# Substitutions in a minibinder against a hemerythrin-like protein

The target is a hemerythrin-like domain-containing protein from Rhodospirillales, possibly just one domain of it. Its site is mainly helical, with hydrophobic Val26, Val29, Leu39 and Ile46 among charged residues such as Asp25, Arg49 and Glu53, and a loop carrying Tyr34 and Asp36. Every structure and binding outcome here is a computed prediction, and none is measured in an assay.

Target sequence: MSAPRRAPHAIGHPDIDRAHSALADVIGVLSAGYCDADLVDTQIKILERYVIEHFALEESLMFDSGYPDLAEHKALHQYFREKVRRLRAQWAETGHPDLHKSIAEDLSDWLSGHIESADRAYIPWILGTLTAE

Starting binder sequence: QDDDDDDRRRARFRSIAFFEIMALYNQAKALAKRIKKNKNDDGLEKKFAKVVRKAFKLIAEFLEDGEGNREGFERLWEILSAIARIVIAAAQ

Backbone model:
């Protein structure tokens, strides 16, 4: 049996890394065996609220640092917000037994890819150091 | 000053909500352990699901109702993650 999957790879900012880990935990509840319709709806609501707070923190840090690709990063965040909203609506309309697991996989895949690509790009800026090679 | 007293009063009220969520966390943790010892006990699993649902609903309400400071949201982060981990572990 492999070791438990670690939280999304740390990018080096304690507040951001903690937020990424908590987002992964919230998404993971959607795939747990105790999900009924009310719990799935509640978890998606929590995810929607939490994403608003987390993305606001990231965008504020990027803005304060002068990160040049902030607008593109905001667009990725807006795409995710729309994705979560659409998935919640689909869940509310259909409620298929396995849909919550598919939602969890889709959101988890997006989160991992976003962290490893878009979030890593801004880290040197918010830490105040562009690494000269 | 009077503003400082109001801030302390609000923090105390939020601490009461925090304690309610922590009590539900402790109940969920204990139920998860009992479920492992008594597999196929539908009563325990139904009770666990109810406790978890109530805890997450209170968290969601706290998040919607909060014009809280960032510190209040950070404390909620930790509780949310802890409860989520109990649910994930109990499903394994």
């Amino acid at each position: 049996m492999s070791a438990p999957r670690r939280a999304p790879h740390a990018i080096g900012h304690p507040d951001i890394d903690r937020a990424h880990s908590a987002l992964a935990d919230v998404i993971g509840v959607l795939s747990a065996g105790y999900c009924d319709a009310d719990l799935v709806d509640t978890q998606i609501k929590i995810l929607e609220r939490y994403v608003i707070e987390h993305f606001a923190l990231e965008e504020s840090l990027m803005f304060d640092s002068g990160y040049p690709d902030l607008a593109e990063h905001k667009a990725l965040h807006q795409y995710f917000r729309e994705k979560v909203r659409r998935l919640r609506a689909q869940w509310a309309e259909t409620g298929h037994p396995d849909l919550h697991k598919s939602i969890a996989e889709d959101l988890s895949d997006w989160l991992s890819g976003h962290i490893e690509s878009a979030d890593r790009a801004y880290i040197p800026w918010i830490l105040g150091t562009l690494t000269a090679e | 000053q009077d503003d400082d007293d109001d801030d302390r009063r609000r923090a105390r009220f939020r601490s009461i909500a925090f304690f309610e969520i922590m009590a539900l966390y402790n109940q969920a943790k204990a139920l998860a352990k009992r479920i492992k010892k008594n597999k196929n006990d539908d009563g325990l699993e139904k009770k666990f699901a109810k406790v978890v649902r109530k805890a997450f609903k209170l968290i969601a309400e706290f998040l919607e109702d909060g014009e809280g400071n960032r510190e209040g949201f950070e404390r909620l982060w930790e509780i949310l993650s802890a409860i989520a981990r109990i649910v994930i572990a109990a499903a394994q």

The 92-residue binder meets the site with its second and third helices. Each candidate is made from the working design, the best so far, and compared with it.

## Phe56→Leu and Ile88→Val

Phe56→Leu with Ile88→Val in the binder is predicted to weaken binding. On helix 2, Phe56 spans target Val29, Leu39, Gln43 and Ile46, whereas leucine keeps only Leu39 and Gln43. On helix 3, Ile88 rests against target Asp25 and Gly28, but valine merely grazes Asp25. Both side chains shrink, and the lost coverage probably outweighs new contacts elsewhere. The starting binder remains the working design.

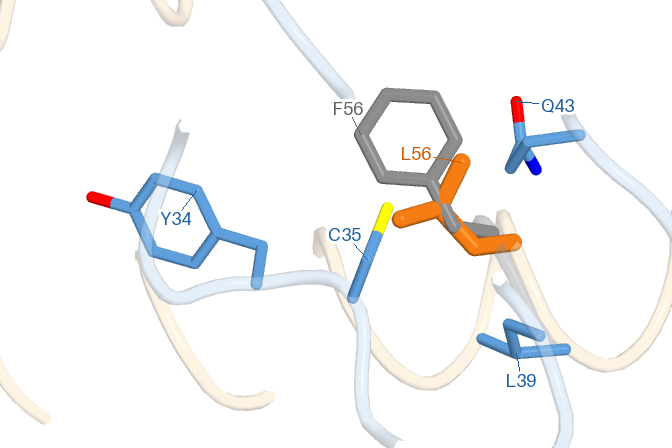
Phe56→Leu near target Leu39 and Gln43, with the old binder overlaid on the new pose, the old side chain gray, the new one orange and target residues blue. Only one of the repeated predictions is pictured each time, with dashes for its possible hydrogen bonds; a bond that most other predictions lack is treated as absent in the text.

## Ala60→Leu

For Ala60→Leu, the computed result is a gain in binding over the working design. Alanine on helix 2 touches only target Ile46, while leucine also reaches Lys45. The larger side chain plausibly buries more nonpolar surface, including the hydrocarbon stem of that lysine. Binder Lys57 also gains a salt bridge to target Asp38. Leu60 is carried forward.

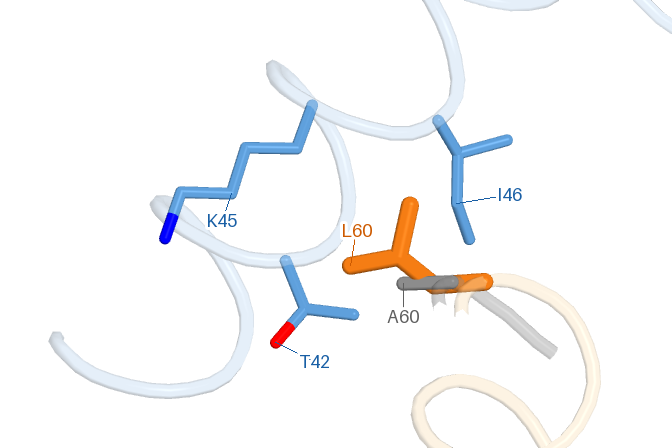
Ala60→Leu beside target Thr42, Lys45 and Ile46.

## Glu45→Val and Leu63→Tyr

Glu45→Val with Leu63→Tyr weakens predicted binding. Both sit on helix 2. Valine lies against target Tyr34, as glutamate does. Tyrosine keeps leucine's contact with target Arg49 and adds packing and a hydrogen bond to Glu53, but the backbone hydrogen bond involving Arg49 disappears. That exchange may be unfavorable, though the contacts do not clearly explain the loss. Neither substitution is kept.

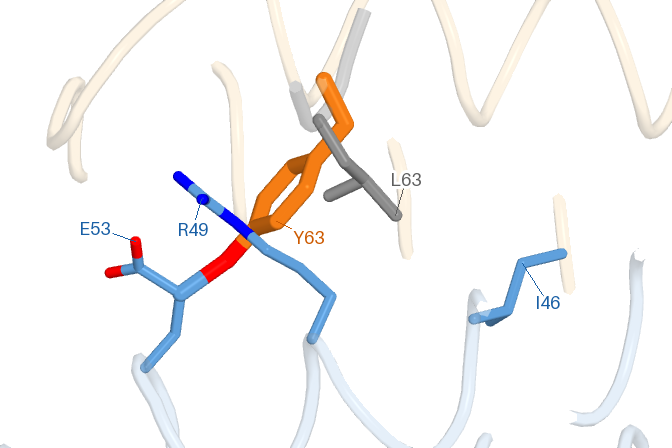
Leu63→Tyr with target Ile46, Arg49 and Glu53.

## Glu45→Asp, Phe48→Tyr, Phe56→Ile and Ser81→Gly

What this variant does to modelled binding is reduce it sharply. Its placement is too uncertain for new contacts to be read. In the working design, Glu45 and Phe48 lean on target Tyr34, Phe56 covers the patch around Leu39, and Ser81 on helix 3 hydrogen-bonds to Asp25. Losing the ring at 56 and putting flexible glycine in a helix could both hurt, but neither is tested alone. The set is dropped.

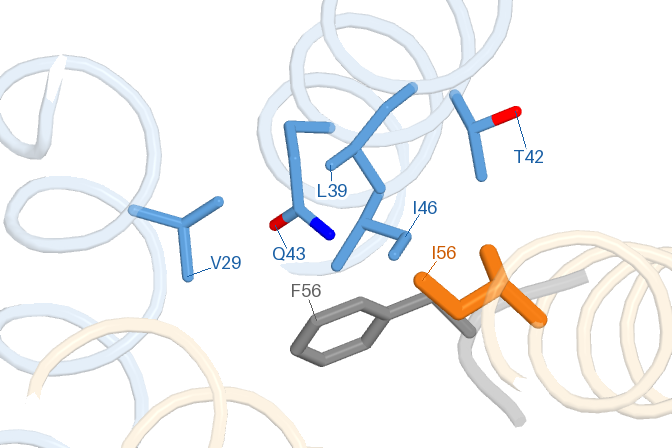
Phe56→Ile with target Val29, Leu39, Gln43 and Ile46.

## Phe48→Trp, Phe56→Met, Arg70→Pro and Leu80→Gln

The short version for these substitutions: likely worse binding, by prediction. Trp48 retains the contact with target Tyr34, but Met56 misses Val29. On helix 3, Leu80 bridges target Val26 and Ile46, while polar glutamine keeps only Val26. Position 70 has no lasting target contact either way, although proline may strain its helix. Binder Ala90 and Ala91 also leave target Tyr34. Thinner hydrophobic packing is a reasonable explanation, and the working design stands.

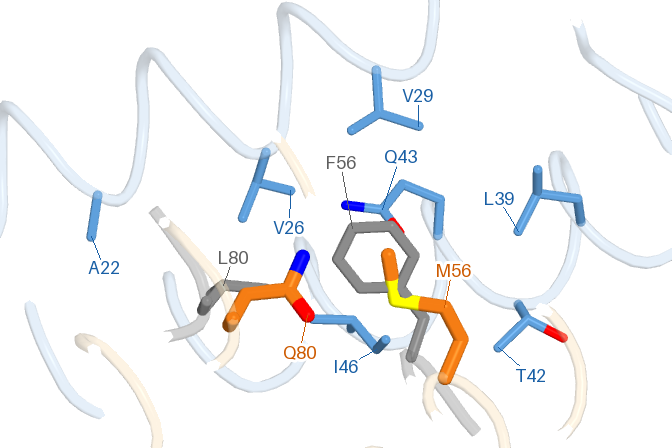
Phe56→Met and Leu80→Gln near target Val26, Val29, Leu39 and Ile46.

## Arg70→Gln

Arg70→Gln in the binder leaves predicted binding about as it is. Neither residue holds a consistent contact with the target from this helix 3 position, which fits the small consequence of removing the charge. Arg70 stays in the working design.

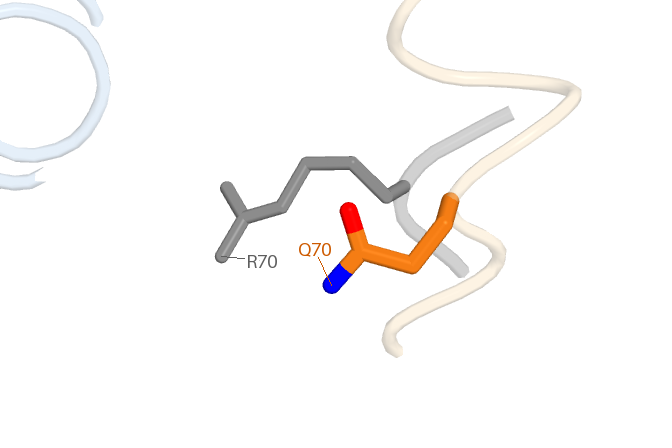
Arg70→Gln, with the old binder overlaid on the new pose and no target residue near enough to draw.

## Leu60→Val, Glu74→Asp, Ala90→Leu and Ala91→Arg

The computed result for this candidate is a large loss in binding. Val60 still meets target Lys45 and Ile46, and Asp74 avoids the like-charge approach of Glu74 to target Asp15. At the end of helix 3, Leu90 and Arg91 keep the alanines' contacts with the target's Tyr34 loop, and arginine adds Gly33. These contacts do not account for the loss. Bulk beside the loop or a smaller residue at 60 might contribute. Nothing is carried forward.

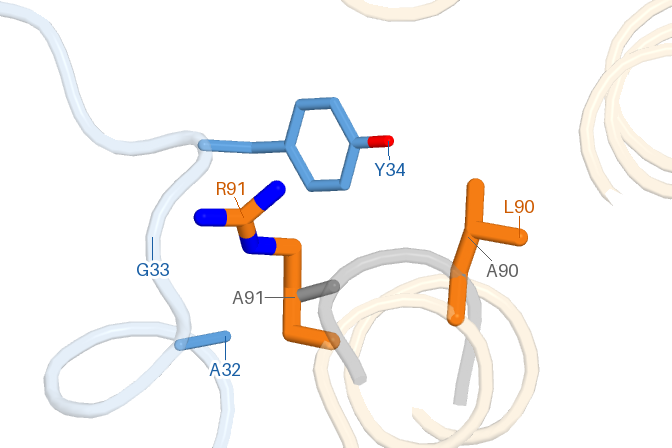
Ala90→Leu and Ala91→Arg beside target Ala32, Gly33 and Tyr34.

## Ala49→Lys and Trp77→Phe

Ala49→Lys with Trp77→Phe improves predicted binding. On helix 2, lysine brushes target Tyr34, where alanine has no regular contact. On helix 3, phenylalanine keeps tryptophan's packing against target Tyr50 and adds Glu53. The smaller ring may seat more comfortably, and lysine may suit the nearby acidic surface, but their contributions cannot be separated. Both enter the working design.

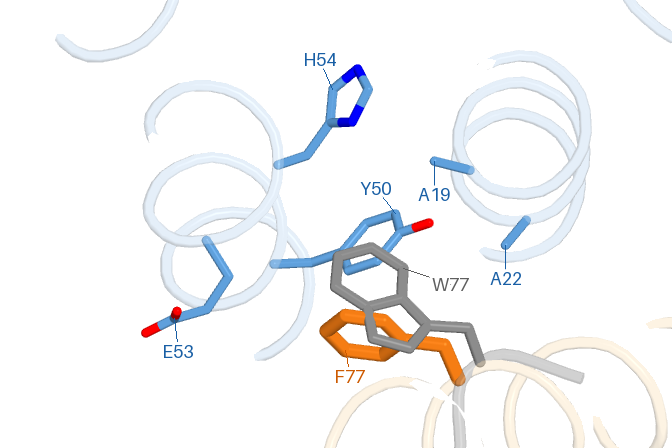
Trp77→Phe near target Ala22, Tyr50 and Glu53.

## Glu45→Gln, Lys49→Glu, Phe73→Arg and Arg85→Thr

What this combination does to modelled binding is reduce it. Gln45 stays marginal at target Tyr34, while Glu49 settles against that ring. On helix 3, Arg73 adds a salt bridge to phenylalanine's contact with target Glu53. Thr85, however, loses arginine's salt bridge to target Asp25 and its hydrogen bond to Ser21. The new ion pair may be a poor replacement for the old one. The working design is unchanged.

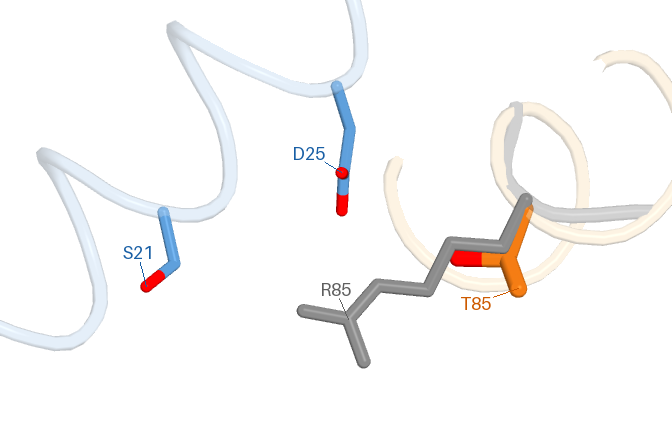
Arg85→Thr beside target Ser21 and Asp25.

## Ile88→Asn and Ala91→Leu

In short, this pair is expected to bind worse. Asn88 keeps isoleucine's contact with target Gly28 and hydrogen-bonds to the backbone of Asp25 and Val29. Leu91 retains target Tyr34 but loses Ala32, and binder Arg85 lets go of target Ser21. Burying an amide means stripping away water, so the new hydrogen bonds may not repay the loss of a nonpolar side chain. Both substitutions are set aside.

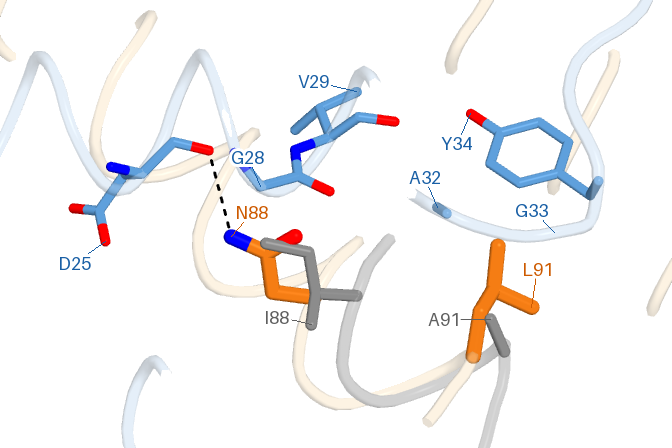
Ile88→Asn and Ala91→Leu along target Asp25, Gly28, Val29, Ala32 and Tyr34.

## Ile59→Leu and Glu64→Lys

Ile59→Leu with Glu64→Lys on binder helix 2 is predicted to weaken binding. Leucine gives up isoleucine's faint contact with target Ile46. Glu64 lies against target Arg49, whereas lysine hardly reaches it, possibly because the positive charges repel. Binder Leu60 also loses its contact with target Thr42. The pair is not retained.

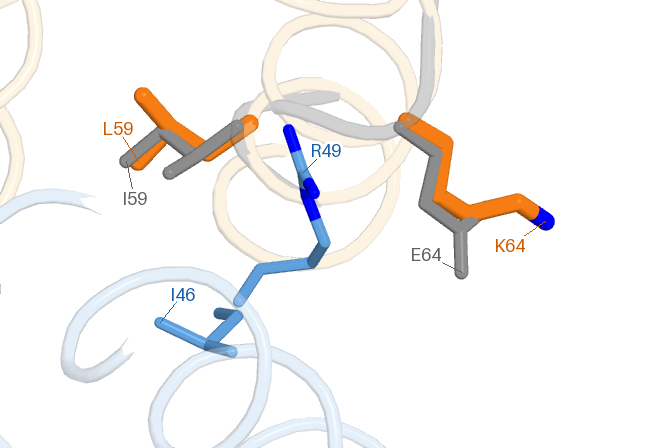
Ile59→Leu and Glu64→Lys near target Ile46 and Arg49.

## Lys49→Glu and Arg85→Tyr

For this variant, the computed result is a large loss in binding. No reliable pose emerges. The substitutions remove the lysine beside target Tyr34 and the arginine that engages target Ser21 and Asp25, making the binder more negative opposite an acidic surface. Glu49 appears in the Thr85 candidate with a readable pose, which casts some suspicion on Tyr85, although the other substitutions differ. The working design stands.

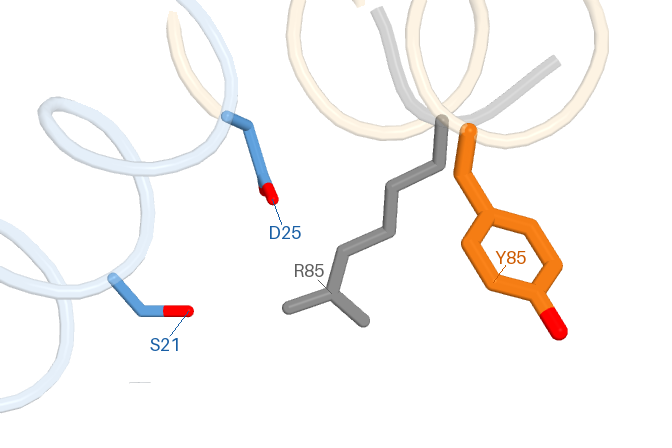
Arg85→Tyr near target Ser21 and Asp25, with the variant overlaid on the earlier design's pose.

## Leu60→Phe

Leu60→Phe weakens predicted binding. In the working design, leucine fits against target Thr42, Lys45 and Ile46, while phenylalanine keeps the lysine and isoleucine but misses Thr42. Since leucine also outperforms alanine in a single substitution, this position appears to favor a medium-sized aliphatic shape over either a methyl group or a broad, rigid ring. Leu60 stays.

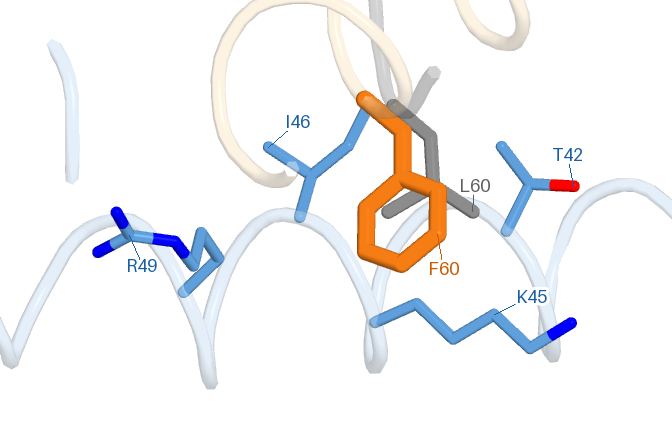
Leu60→Phe with target Thr42, Lys45, Ile46 and Arg49.

## Lys57→His, Leu63→Ile, Phe73→Tyr and Arg85→Lys

The effect of this set on modelled binding is to reduce it. On helix 2, His57 replaces a salt bridge to target Asp38 with a hydrogen bond, and Ile63 loses both target Ile46 and the backbone hydrogen bond involving Arg49. Tyr73 still meets target Glu53. Lys85 preserves the salt bridge to target Asp25 but not the bond to Ser21. Several modest losses may add up, and the set is dropped.

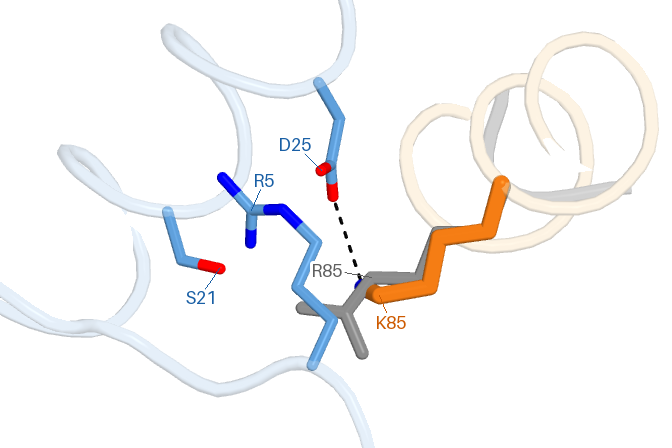
Arg85→Lys with target Arg5, Ser21 and Asp25.

## Lys49→Asn, Phe77→Leu, Ser81→Leu and Ala91→Leu

The short version for this candidate: much worse predicted binding. The pose is too uncertain to interpret. In the working design, Phe77 sits against target Tyr50 and Glu53, Ser81 lies close to Ala22 and Asp25, and Lys49 and Ala91 touch the Tyr34 loop. Leucine could crowd the space at 81 or replace the ring at 77 poorly, but no single cause is established. None is kept.

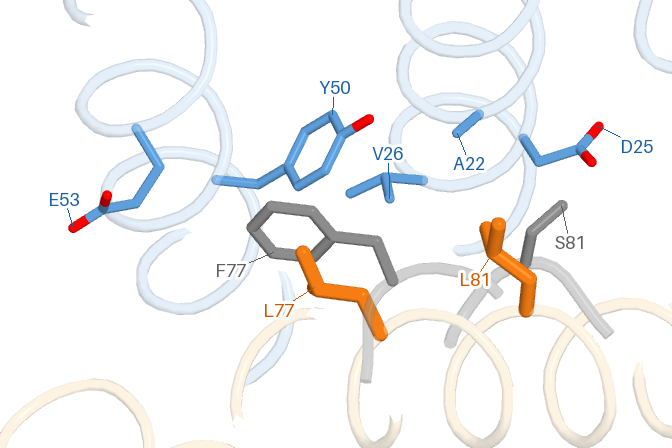
Phe77→Leu and Ser81→Leu near target Ala22, Asp25, Tyr50 and Glu53.

## Phe18→Met, Gly43→Lys, Arg70→Ala and Ser81→Ala

Together, these binder substitutions are predicted to strengthen binding. Positions 18 on helix 1 and 43 on helix 2 have no persistent target contact before or after. Arg70, which in the current working design forms a salt bridge to target Asp15, becomes an alanine grazing Glu53. Ala81 keeps target Ala22 but loses serine's hydrogen bond to Asp25, and binder Arg85 releases target Ser21. The contacts do not explain the gain. Replacing glycine and serine with better helix formers may steady the binder. All are carried forward.

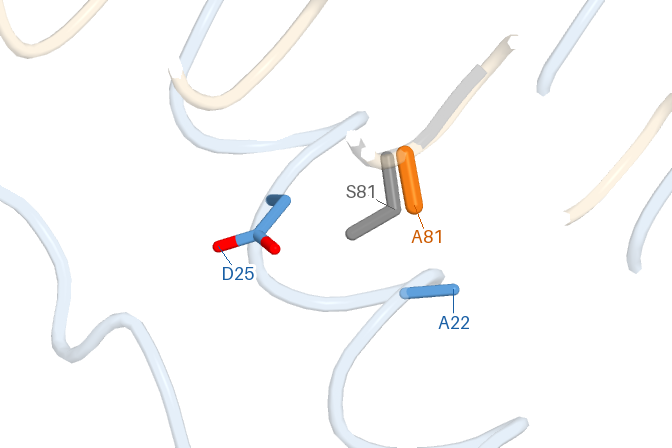
Ser81→Ala beside target Ala22 and Asp25.

## The final design

This last candidate is the best overall, with a confidently modelled interface and far better predicted binding than the start. It carries Phe18→Met, Gly43→Lys, Ala49→Lys, Ala60→Leu, Arg70→Ala, Trp77→Phe and Ser81→Ala.

Final binder sequence: QDDDDDDRRRARFRSIAMFEIMALYNQAKALAKRIKKNKNDDKLEKKFKKVVRKAFKLILEFLEDGEGNAEGFERLFEILAAIARIVIAAAQ

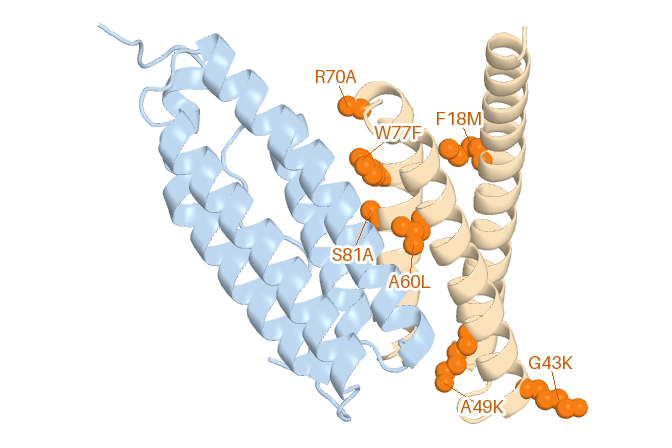
The final complex, with the target pale blue, the binder pale orange and side chains that differ from the start as orange spheres.

## What this target wants from a binder

The predictions favor a hydrophobic center: binder Phe56 across target Val29, Leu39 and Ile46, with leucines at 60, 63 and 80 around that isoleucine. Leucine at 60 has the most direct support, since the other preferences come from combined substitutions. Binder Phe73 and Phe77 cover the area around target Tyr50 and Glu53, and Ile88 lies over Gly28. The target's Tyr34 is surrounded by binder Glu45, Phe48, Lys49, Val87, Ala90 and Ala91.

The favored designs also place positive charge opposite the target's aspartates, with binder Arg85 at Asp25 and Arg53 at Asp36 and Asp38. They keep alanines at 81, 84, 90 and 91, where helix 3 runs close to the target.

The predictions argue against shrinking Phe56, putting an aromatic ring at 60, making 80 or 88 polar, replacing Arg85, placing lysine at 64 opposite target Arg49, and adding bulk at 81, 90 or 91. An extra hydrogen bond or salt bridge does not by itself ensure better predicted binding here, and well-fitted nonpolar packing appears to be the better guide.